The target is a Ser/Thr phosphatase family protein from Abiotrophia.

Target sequence: MNEKEAIALTKQEAFVIGDIHGMYHLLEELLTHWRPEDQQLIFVGDLIDRGPNSKATVEKVRELQASHGAICLCGNHEDMLLETLTDPENYFGRYKRNGGLTTISEFLETTPSRLEDQSGQLLSDCLKETQPWLQAWLESLPLYTEFGNFIIVHAGVNPEVDQWQDSSRRDFVWIREPFHTLPNKTGRPIIFGHTPIGRLNDDGQTHHVWHREGDLIGIDGGAVYGGHLLAVRINHETILETFCVPSDAPKVDD

Starting nanobody (VHH): QVQLVESGGALVQPGGSLRLSCAASGFISSFFAVRWYRQAPGKEREWVAAIIIVLDITTYEDSVKGRFTISRDDARNTVYLQMNSLKPEDTAVYYCAARDRDEPPDGGDEESFKHWGQGTQVTVSS

Co-folded model of the target and the binder:
Amino acid sequence: MNEKEAIALTKQEAFVIGDIHGMYHLLEELLTHWRPEDQQLIFVGDLIDRGPNSKATVEKVRELQASHGAICLCGNHEDMLLETLTDPENYFGRYKRNGGLTTISEFLETTPSRLEDQSGQLLSDCLKETQPWLQAWLESLPLYTEFGNFIIVHAGVNPEVDQWQDSSRRDFVWIREPFHTLPNKTGRPIIFGHTPIGRLNDDGQTHHVWHREGDLIGIDGGAVYGGHLLAVRINHETILETFCVPSDAPKVDD
Amino acid sequence: QVQLVESGGALVQPGGSLRLSCAASGFISSFFAVRWYRQAPGKEREWVAAIIIVLDITTYEDSVKGRFTISRDDARNTVYLQMNSLKPEDTAVYYCAARDRDEPPDGGDEESFKHWGQGTQVTVSS
């Protein structure tokens, strides 16, 4: 346990941030509500792809990991980038369809149009050559963390396995159903992102978290889709406060 | 066997400019990437700039970004490092290194580069 992890274990509160997808200016505004001396900073993942400033978002989170012991979970978008770096032939196609070229182009300091017709192998080789820290950093991202009674994950846990920790890597970063509808057997509240809460909330709104009887808490406000960037302030047992920053991205309609 | 020869190192005053050349004895199109490294006396060698040959993509270490520009001239089989706004901290021996297209890329592992120049001295007087 390094010094930053030890400090995180002694803090009385956490500040947990939902999916960002390169909406760096919204992250900057949201961070004005974070109190570093009192609150462990936790990101649920999906820092990258689709939005305009994935590189800046990653740089900021890495800075906060180093300076304040921030915890950043692996989202499915970080996992897709990692899969692309390790096996581009099989995984780049999916990553590209999910907005991966914007992120790659930012790291390579070029435009998506210059990369559109290039192979995943070439782009992976370029990232490895120019960003030698990236693969190791992605590999370092945990699939879950815990804070007091809370379980914190990117997508969810598999409700059909006996111990939630035995959920697969794919479950932790990709699950939607049956996680949202089956009973939560953990006995603990679970904070998660990945599924935009406009699809979960009865009113379709994104400025407030999704609750299922207080034991599932969805915080992906769909910031990159014109919703909100959300955070929750928690102590070891309860949600103390929620925050939202409205997005300036164009609203994505059905 | 491909050889790399650096040239253009000189003594300059702070704020000055230099252009370094890395001339290859073969085609630079046979490389995946060309990098500039530098090493000050008593210090570890550090990466400065890189060009990915096939895509003409350039990247830079943070302390030189905006001041240094890497470029290529295929007709002369030469890669350049244009250094502007030079500082005393830029004083070092500058090396170019190249990775062949058929070598696995590993980013920052200079031990995997098979082609190195002998270096050219850049001195920025304070």

None of these binders has been made or assayed, so all structures and effects on binding are predictions.

## Mutant 1: G108D

The binder's G108 (numbered sequentially along the chain) sits in CDR3 and grazes the target's P132. Replacing it with aspartate is expected to hurt binding, so the starting design stays. The mutant cannot be placed reliably on the target. The added bulk, the negative charge or the loss of glycine's backbone freedom could each be responsible.

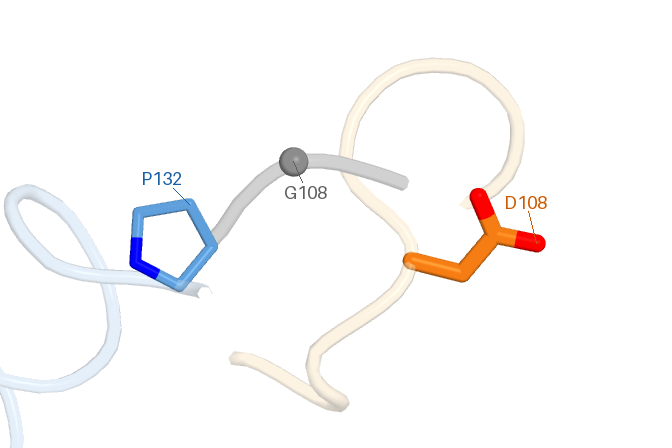
G108D is overlaid on the earlier pose near target P132, with the old residue in gray, the new one in orange and the target in blue. Throughout, dashed lines are the polar contacts of just the one model drawn; the discussion ignores those that don't recur across predictions.

## Mutant 2: A33R

Arginine replaces A33, a CDR1 residue whose methyl group rests against the target's E129. This is expected to hurt badly and is dropped. No dependable binding pose emerges. Although arginine complements glutamate in charge, it is probably too long for a site where alanine already reaches the target.

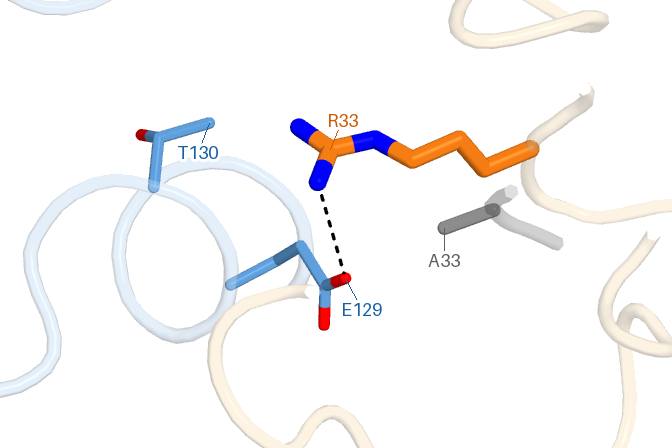
A33R is shown with target E129 and T130.

## Mutant 3: T59S

In CDR2, T59 lies against the target's T130, and serine removes its methyl group while keeping the hydroxyl. Predicted binding is about the same, and threonine stays. S59 only brushes T130, which suggests that the closer contact contributes little.

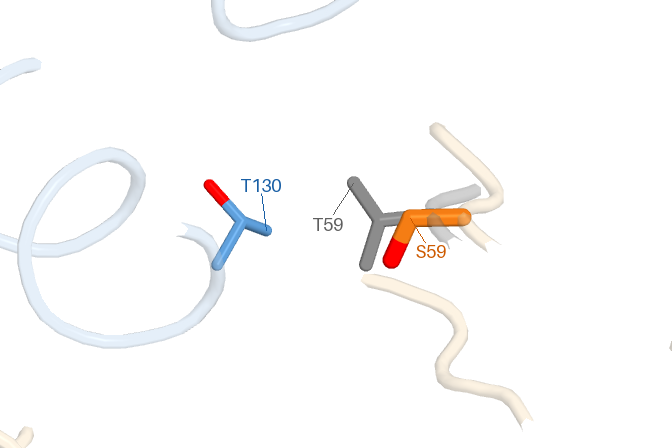
T59S appears beside target T130.

## Mutant 4: P105G

The ring of P105 in CDR3 leans on the target's D125. Exchanging it for glycine is expected to make little difference, so proline remains.

G105 keeps only a faint contact with D125. Elsewhere, the binder's R99 gains a salt bridge to that aspartate, and its F32 reaches target L122. Meanwhile, target E129 loses its packing with binder F32 and A33 and its backbone hydrogen bond with binder R35. These gains and losses may roughly cancel.

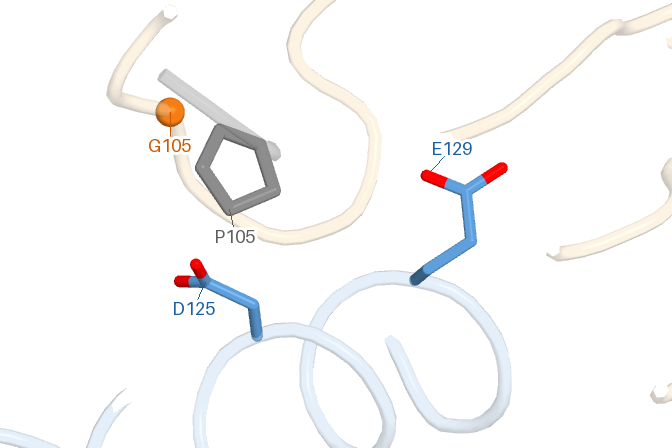
P105G is shown with target D125 and E129.

## Mutant 5: I52V

I52 in CDR2 contacts the target's E129 and T130. Valine, similarly branched but a carbon smaller, is expected to help, and this mutant becomes the best design so far. V52 still sits against E129 but eases away from T130. No new contact explains the gain, though the smaller side chain may let its neighbors settle more comfortably.

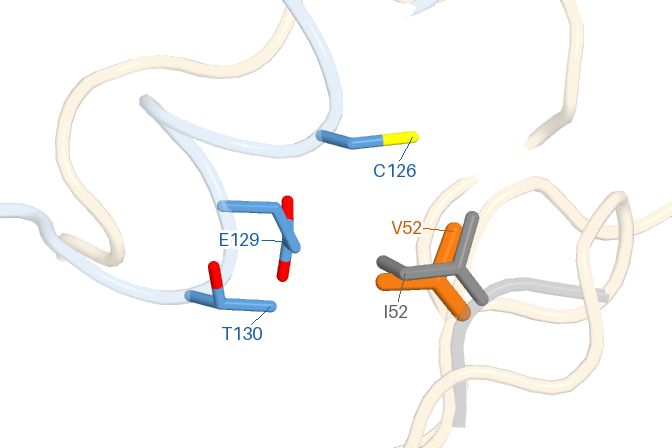
I52V is drawn with target C126, E129 and T130.

## Mutant 6: T58R+P105Y+F113N

In the best design so far, T58 in CDR2 skims the target's E109. In CDR3, P105 lies across target D125, K128 and E129, while F113 just reaches E129. Together, the three replacements are expected to hurt, and none is kept.

Y105 retains only the K128 contact, and neither R58 nor N113 engages the target consistently. Binder I57 gains contact with target C126, but binder R35 loses its hydrogen bond to the E129 backbone. Framework K65 parts from both its salt bridge partner, target E109, and the like-charged target K55. The lost polar bonds may explain the result, but no single replacement can be blamed.

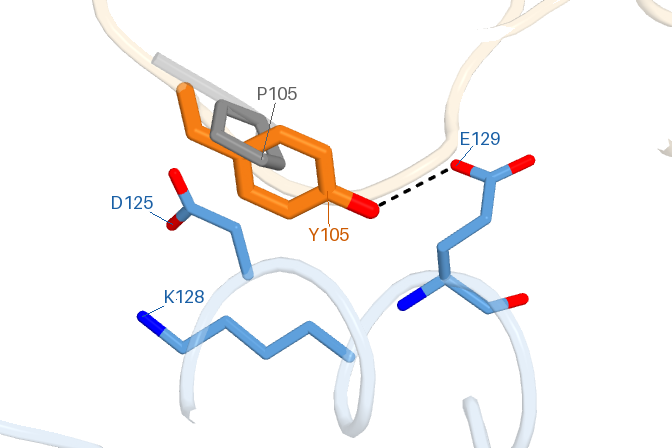
P105Y is shown with target D125, K128 and E129, with the earlier binder overlaid on the new pose.

## Mutant 7: P105G+G107F+F113Y

All three replacements fall in CDR3. P105 rests on the target's D125, K128 and E129, G107 lightly touches target K128 and P132, and F113 has a glancing contact with E129. The combination is expected to help and is carried forward with I52V.

G105 withdraws from the target, and the ring of F107 takes over the surface that proline covered. Y113 presses against E129 and hydrogen bonds to it, as its added hydroxyl allows, while the backbone of binder G108 bonds to the same glutamate. E129 in turn loses its packing with binder V52 and its salt bridge with binder R99. Aromatic packing and new hydrogen bonds plausibly outweigh those losses, although this mutant does not separate the replacements.

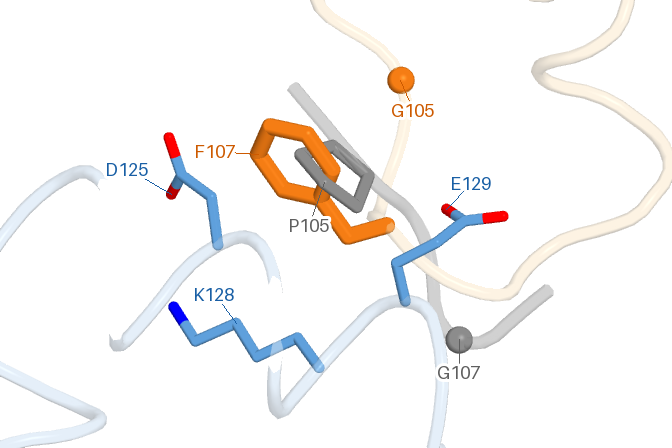
G107F and P105G are shown with target D125, K128 and E129, with the earlier binder overlaid on the new pose.

## Mutant 8: D109T

Threonine replaces D109, a CDR3 residue with no lasting contact to the target. The change is expected to help and joins the best design so far. T109 also stays clear of the target, so contacts do not explain the result. Removing a negative charge from a loop that approaches the target's acidic D125 and E129 is one possible reason, and a change in loop shape is another.

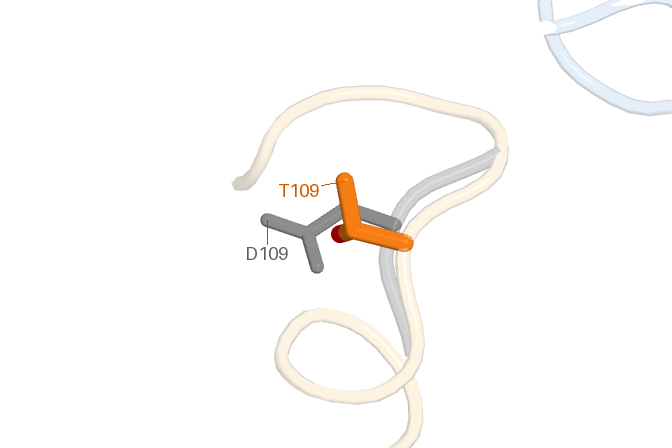
D109T is shown with no target residue near enough to draw.

## Mutant 9: G108S

Binder G108 now hydrogen bonds to the target's E129 through its backbone. Putting serine here is expected to hurt severely, and glycine stays.

S108 has no stable hold on the target. Binder V52 regains contact with E129, but that glutamate loses its backbone hydrogen bond with binder R35 and its packing with binder Y113. Even a small side chain seems to disturb the loop, perhaps because it needs a conformation that only glycine adopts easily.

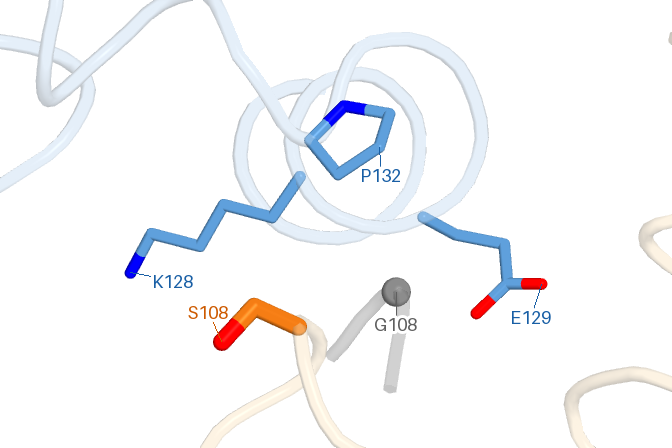
G108S appears with target K128, E129 and P132.

## Mutant 10: D56G+I57V+F107G

In CDR2, D56 grazes the target's R114, and I57 nestles against target L108 and T110. In CDR3, F107 covers target D125, K128 and E129. Shrinking all three is expected to hurt greatly, so the mutant is set aside.

G56 makes no persistent contact, V57 keeps L108 but loses T110, and G107 merely skims K128 and E129. Binder V52 and R99 recover their earlier interactions with E129, evidently without making up the difference. Loss of the aromatic ring is a likely contributor, though the CDR2 replacements may share responsibility.

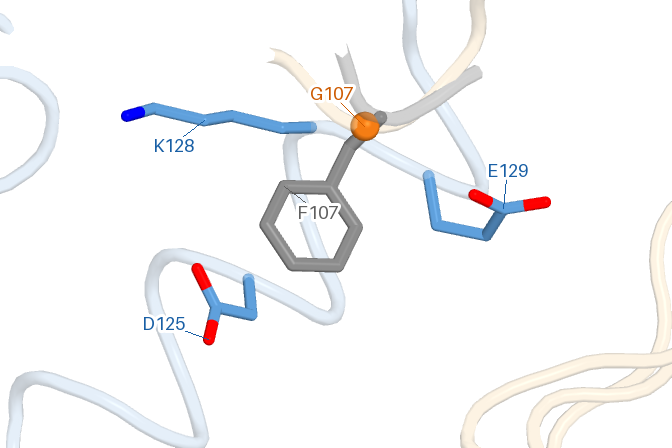
F107G is drawn with target D125, K128 and E129.

## Mutant 11: G108H

Histidine takes the place of binder G108, whose backbone bonds to target E129. It is expected to hurt substantially and is not kept. H108 lies against the target's P132, and the bond to E129 is gone. A new side chain contact appears to be a poor trade for the close backbone approach that glycine permits.

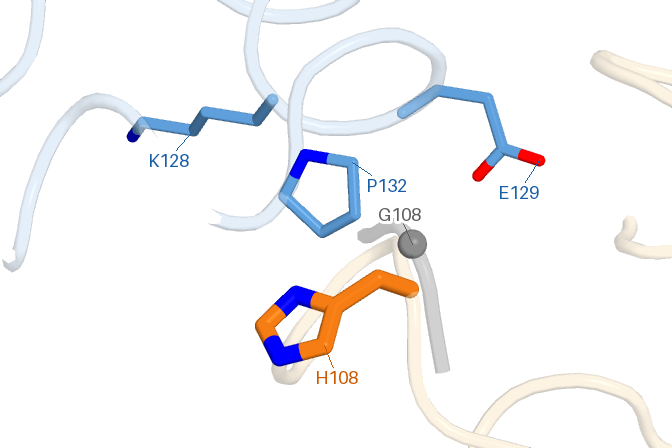
G108H is shown near target K128, E129 and P132.

## Mutant 12: L55R

L55 in CDR2 fits among the target's Q118, L122 and C126, and its backbone hydrogen bonds to target R114. Arginine at this position is expected to hurt badly, so leucine remains.

R55 still contacts Q118 and L122 and adds a hydrogen bond to Q118, but it loses C126 and the bond to R114. Binder V54 also comes away from L122. This largely nonpolar patch probably suits a compact hydrophobic side chain better than a long charged one, especially with the positive R114 nearby.

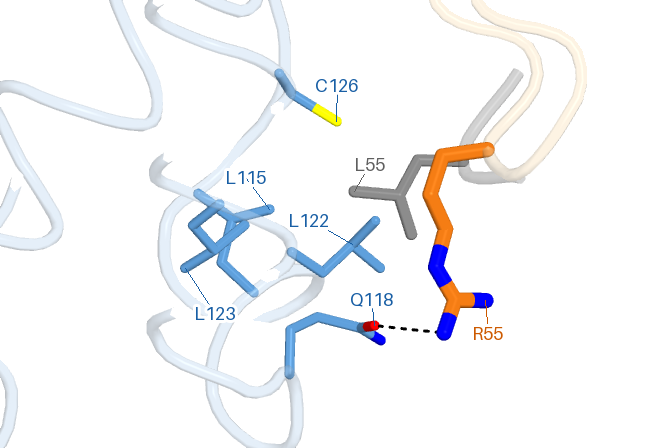
L55R is shown among target L115, Q118, L122, L123 and C126.

## Mutant 13: V52I+F107G+Y113F

These replacements restore three starting residues. Beforehand, V52 lightly touches target C126, E129 and T130, F107 spans target D125, K128 and E129, and Y113 both contacts and hydrogen bonds to E129. The reversal is expected to hurt by a wide margin and is discarded.

I52 sits against C126 and E129, but G107 and F113 hardly reach the target, and binder R35 and G108 lose their hydrogen bonds to E129. Binder F32 gains contact with target L122, and binder R99 pairs with D125. The weakened network around E129 is the likely cause, consistent with mutants 5 and 7, though each replacement's share is unknown.

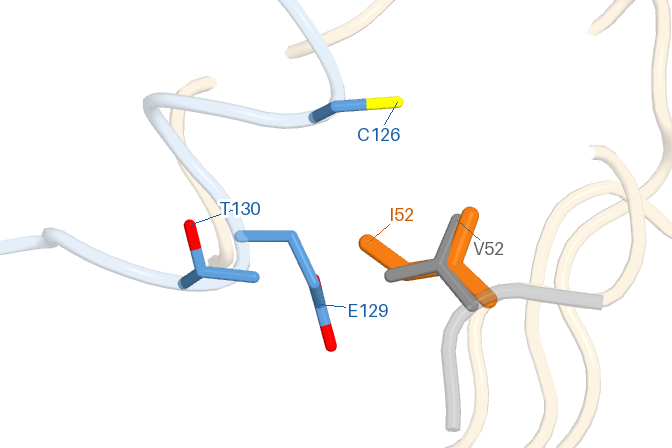
V52I appears with target C126, E129 and T130.

## Mutant 14: R35L

R35 in CDR1 forms a salt bridge with the target's E129 and a hydrogen bond to its backbone. Changing it to leucine is expected to hurt severely, and arginine is retained. The mutant yields no trustworthy pose. Leucine is shorter and uncharged, and its side chain can supply neither interaction, which points to R35 as an anchor.

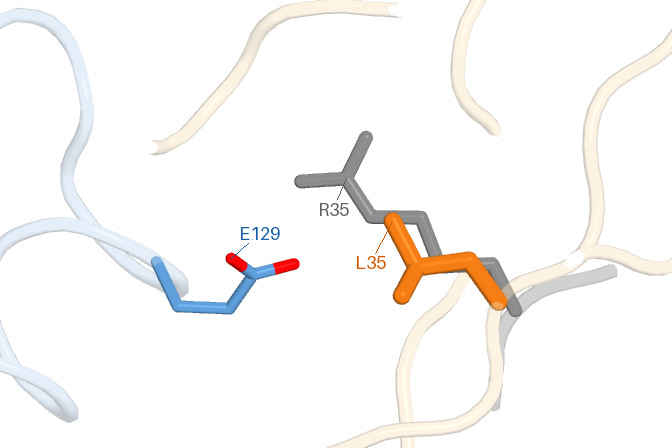
R35L is shown beside target E129.

## Mutant 15: I57N+R99K+G108W

I57 in CDR2 rests against the target's L108 and T110. In CDR3, R99 brushes target E129, and the G108 backbone bonds to it. This set is expected to hurt greatly and is left behind.

The pose is too uncertain for new contacts to be read. Given the other replacements at binder position 108, tryptophan is a strong suspect. Asparagine would also put a polar group against the target's leucine, and an effect of the lysine cannot be excluded.

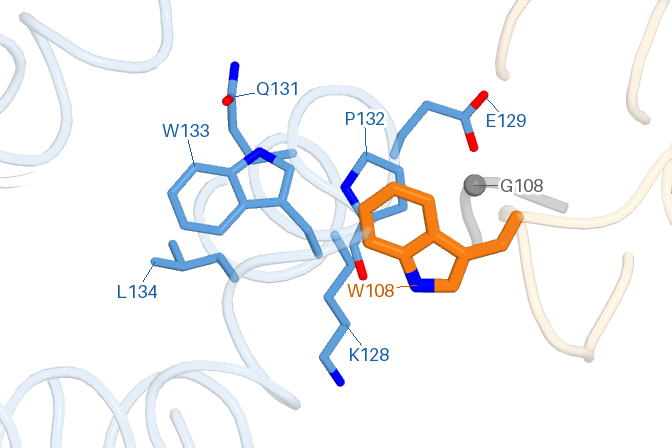
G108W is overlaid on the earlier pose with target K128, E129, Q131, P132, W133 and L134.

## Mutant 16: F107Y

Tyrosine adds a hydroxyl to binder F107, which lies over the target's D125, K128 and E129. It is expected neither to help nor to hurt appreciably, so phenylalanine stays. Y107 preserves the packing and adds a hydrogen bond to D125. The ring probably does the useful work, while the new bond may only repay the cost of displacing water.

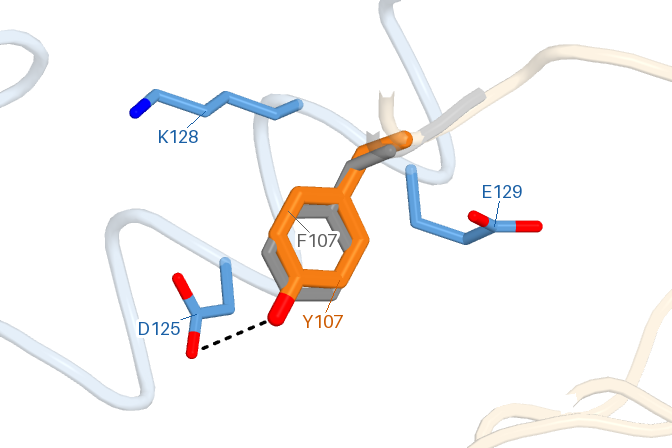
F107Y is drawn with target D125, K128 and E129.

## Mutant 17: G108E

Glutamate replaces binder G108, the backbone partner of target E129. The replacement is expected to hurt sharply and is rejected. No reliable complex is predicted. Repulsion from E129 may contribute, but serine and histidine also fare poorly here, so the loss of glycine itself is the simpler explanation.

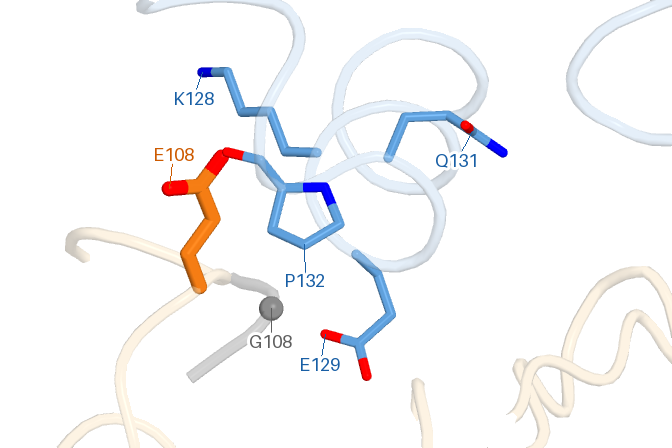
G108E is overlaid on the earlier pose with target K128, E129, Q131 and P132.

## The final design

The best design overall is mutant 8, which carries I52V+P105G+G107F+D109T+F113Y. It is predicted to bind far better than the starting nanobody, and its interface is modelled with confidence.

Final sequence: QVQLVESGGALVQPGGSLRLSCAASGFISSFFAVRWYRQAPGKEREWVAAIVIVLDITTYEDSVKGRFTISRDDARNTVYLQMNSLKPEDTAVYYCAARDRDEPGDFGTEESYKHWGQGTQVTVSS

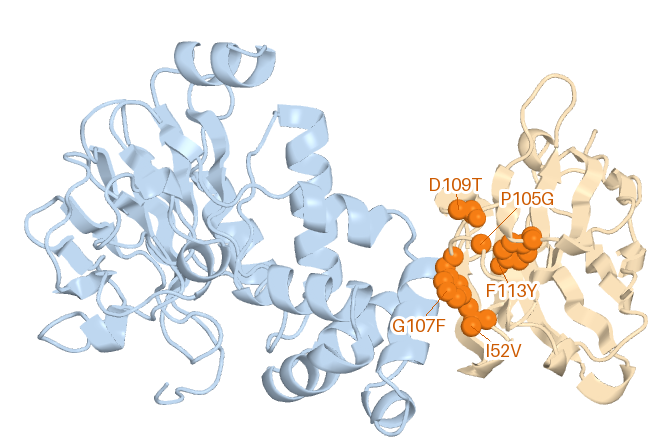
The final complex shows the target in pale blue and the binder in pale orange, with side chains that differ from the start as orange spheres.

## What the target wants from a binder

The predictions favor a binder that surrounds the target's E129. On the binder, that means arginine at 35 for a salt bridge and hydrogen bond, a small residue at 33, and glycine at 108 for a close backbone approach, with F32 packed alongside. An aromatic ring at 107, either phenylalanine or tyrosine, covers target D125, K128 and E129, and tyrosine at 113 adds a hydrogen bond. Support for having these two residues, and glycine at 105, comes from combined replacements.

In CDR2, the predictions favor compact hydrophobic side chains. V54 and L55 meet the patch around target L122, I57 meets target L108 and T110, and valine is preferred to isoleucine at binder position 52. Binder position 59 accepts threonine or serine, while position 109 in CDR3 does better with threonine than aspartate despite lacking a direct contact.

The changes to avoid in the binder are a side chain at 108, arginine at 33 or 55, and loss of R35. An added hydrogen bond or contact does not by itself improve predicted binding, and it seems a poor bargain when it disturbs the network around target E129 or the nonpolar patch beside it.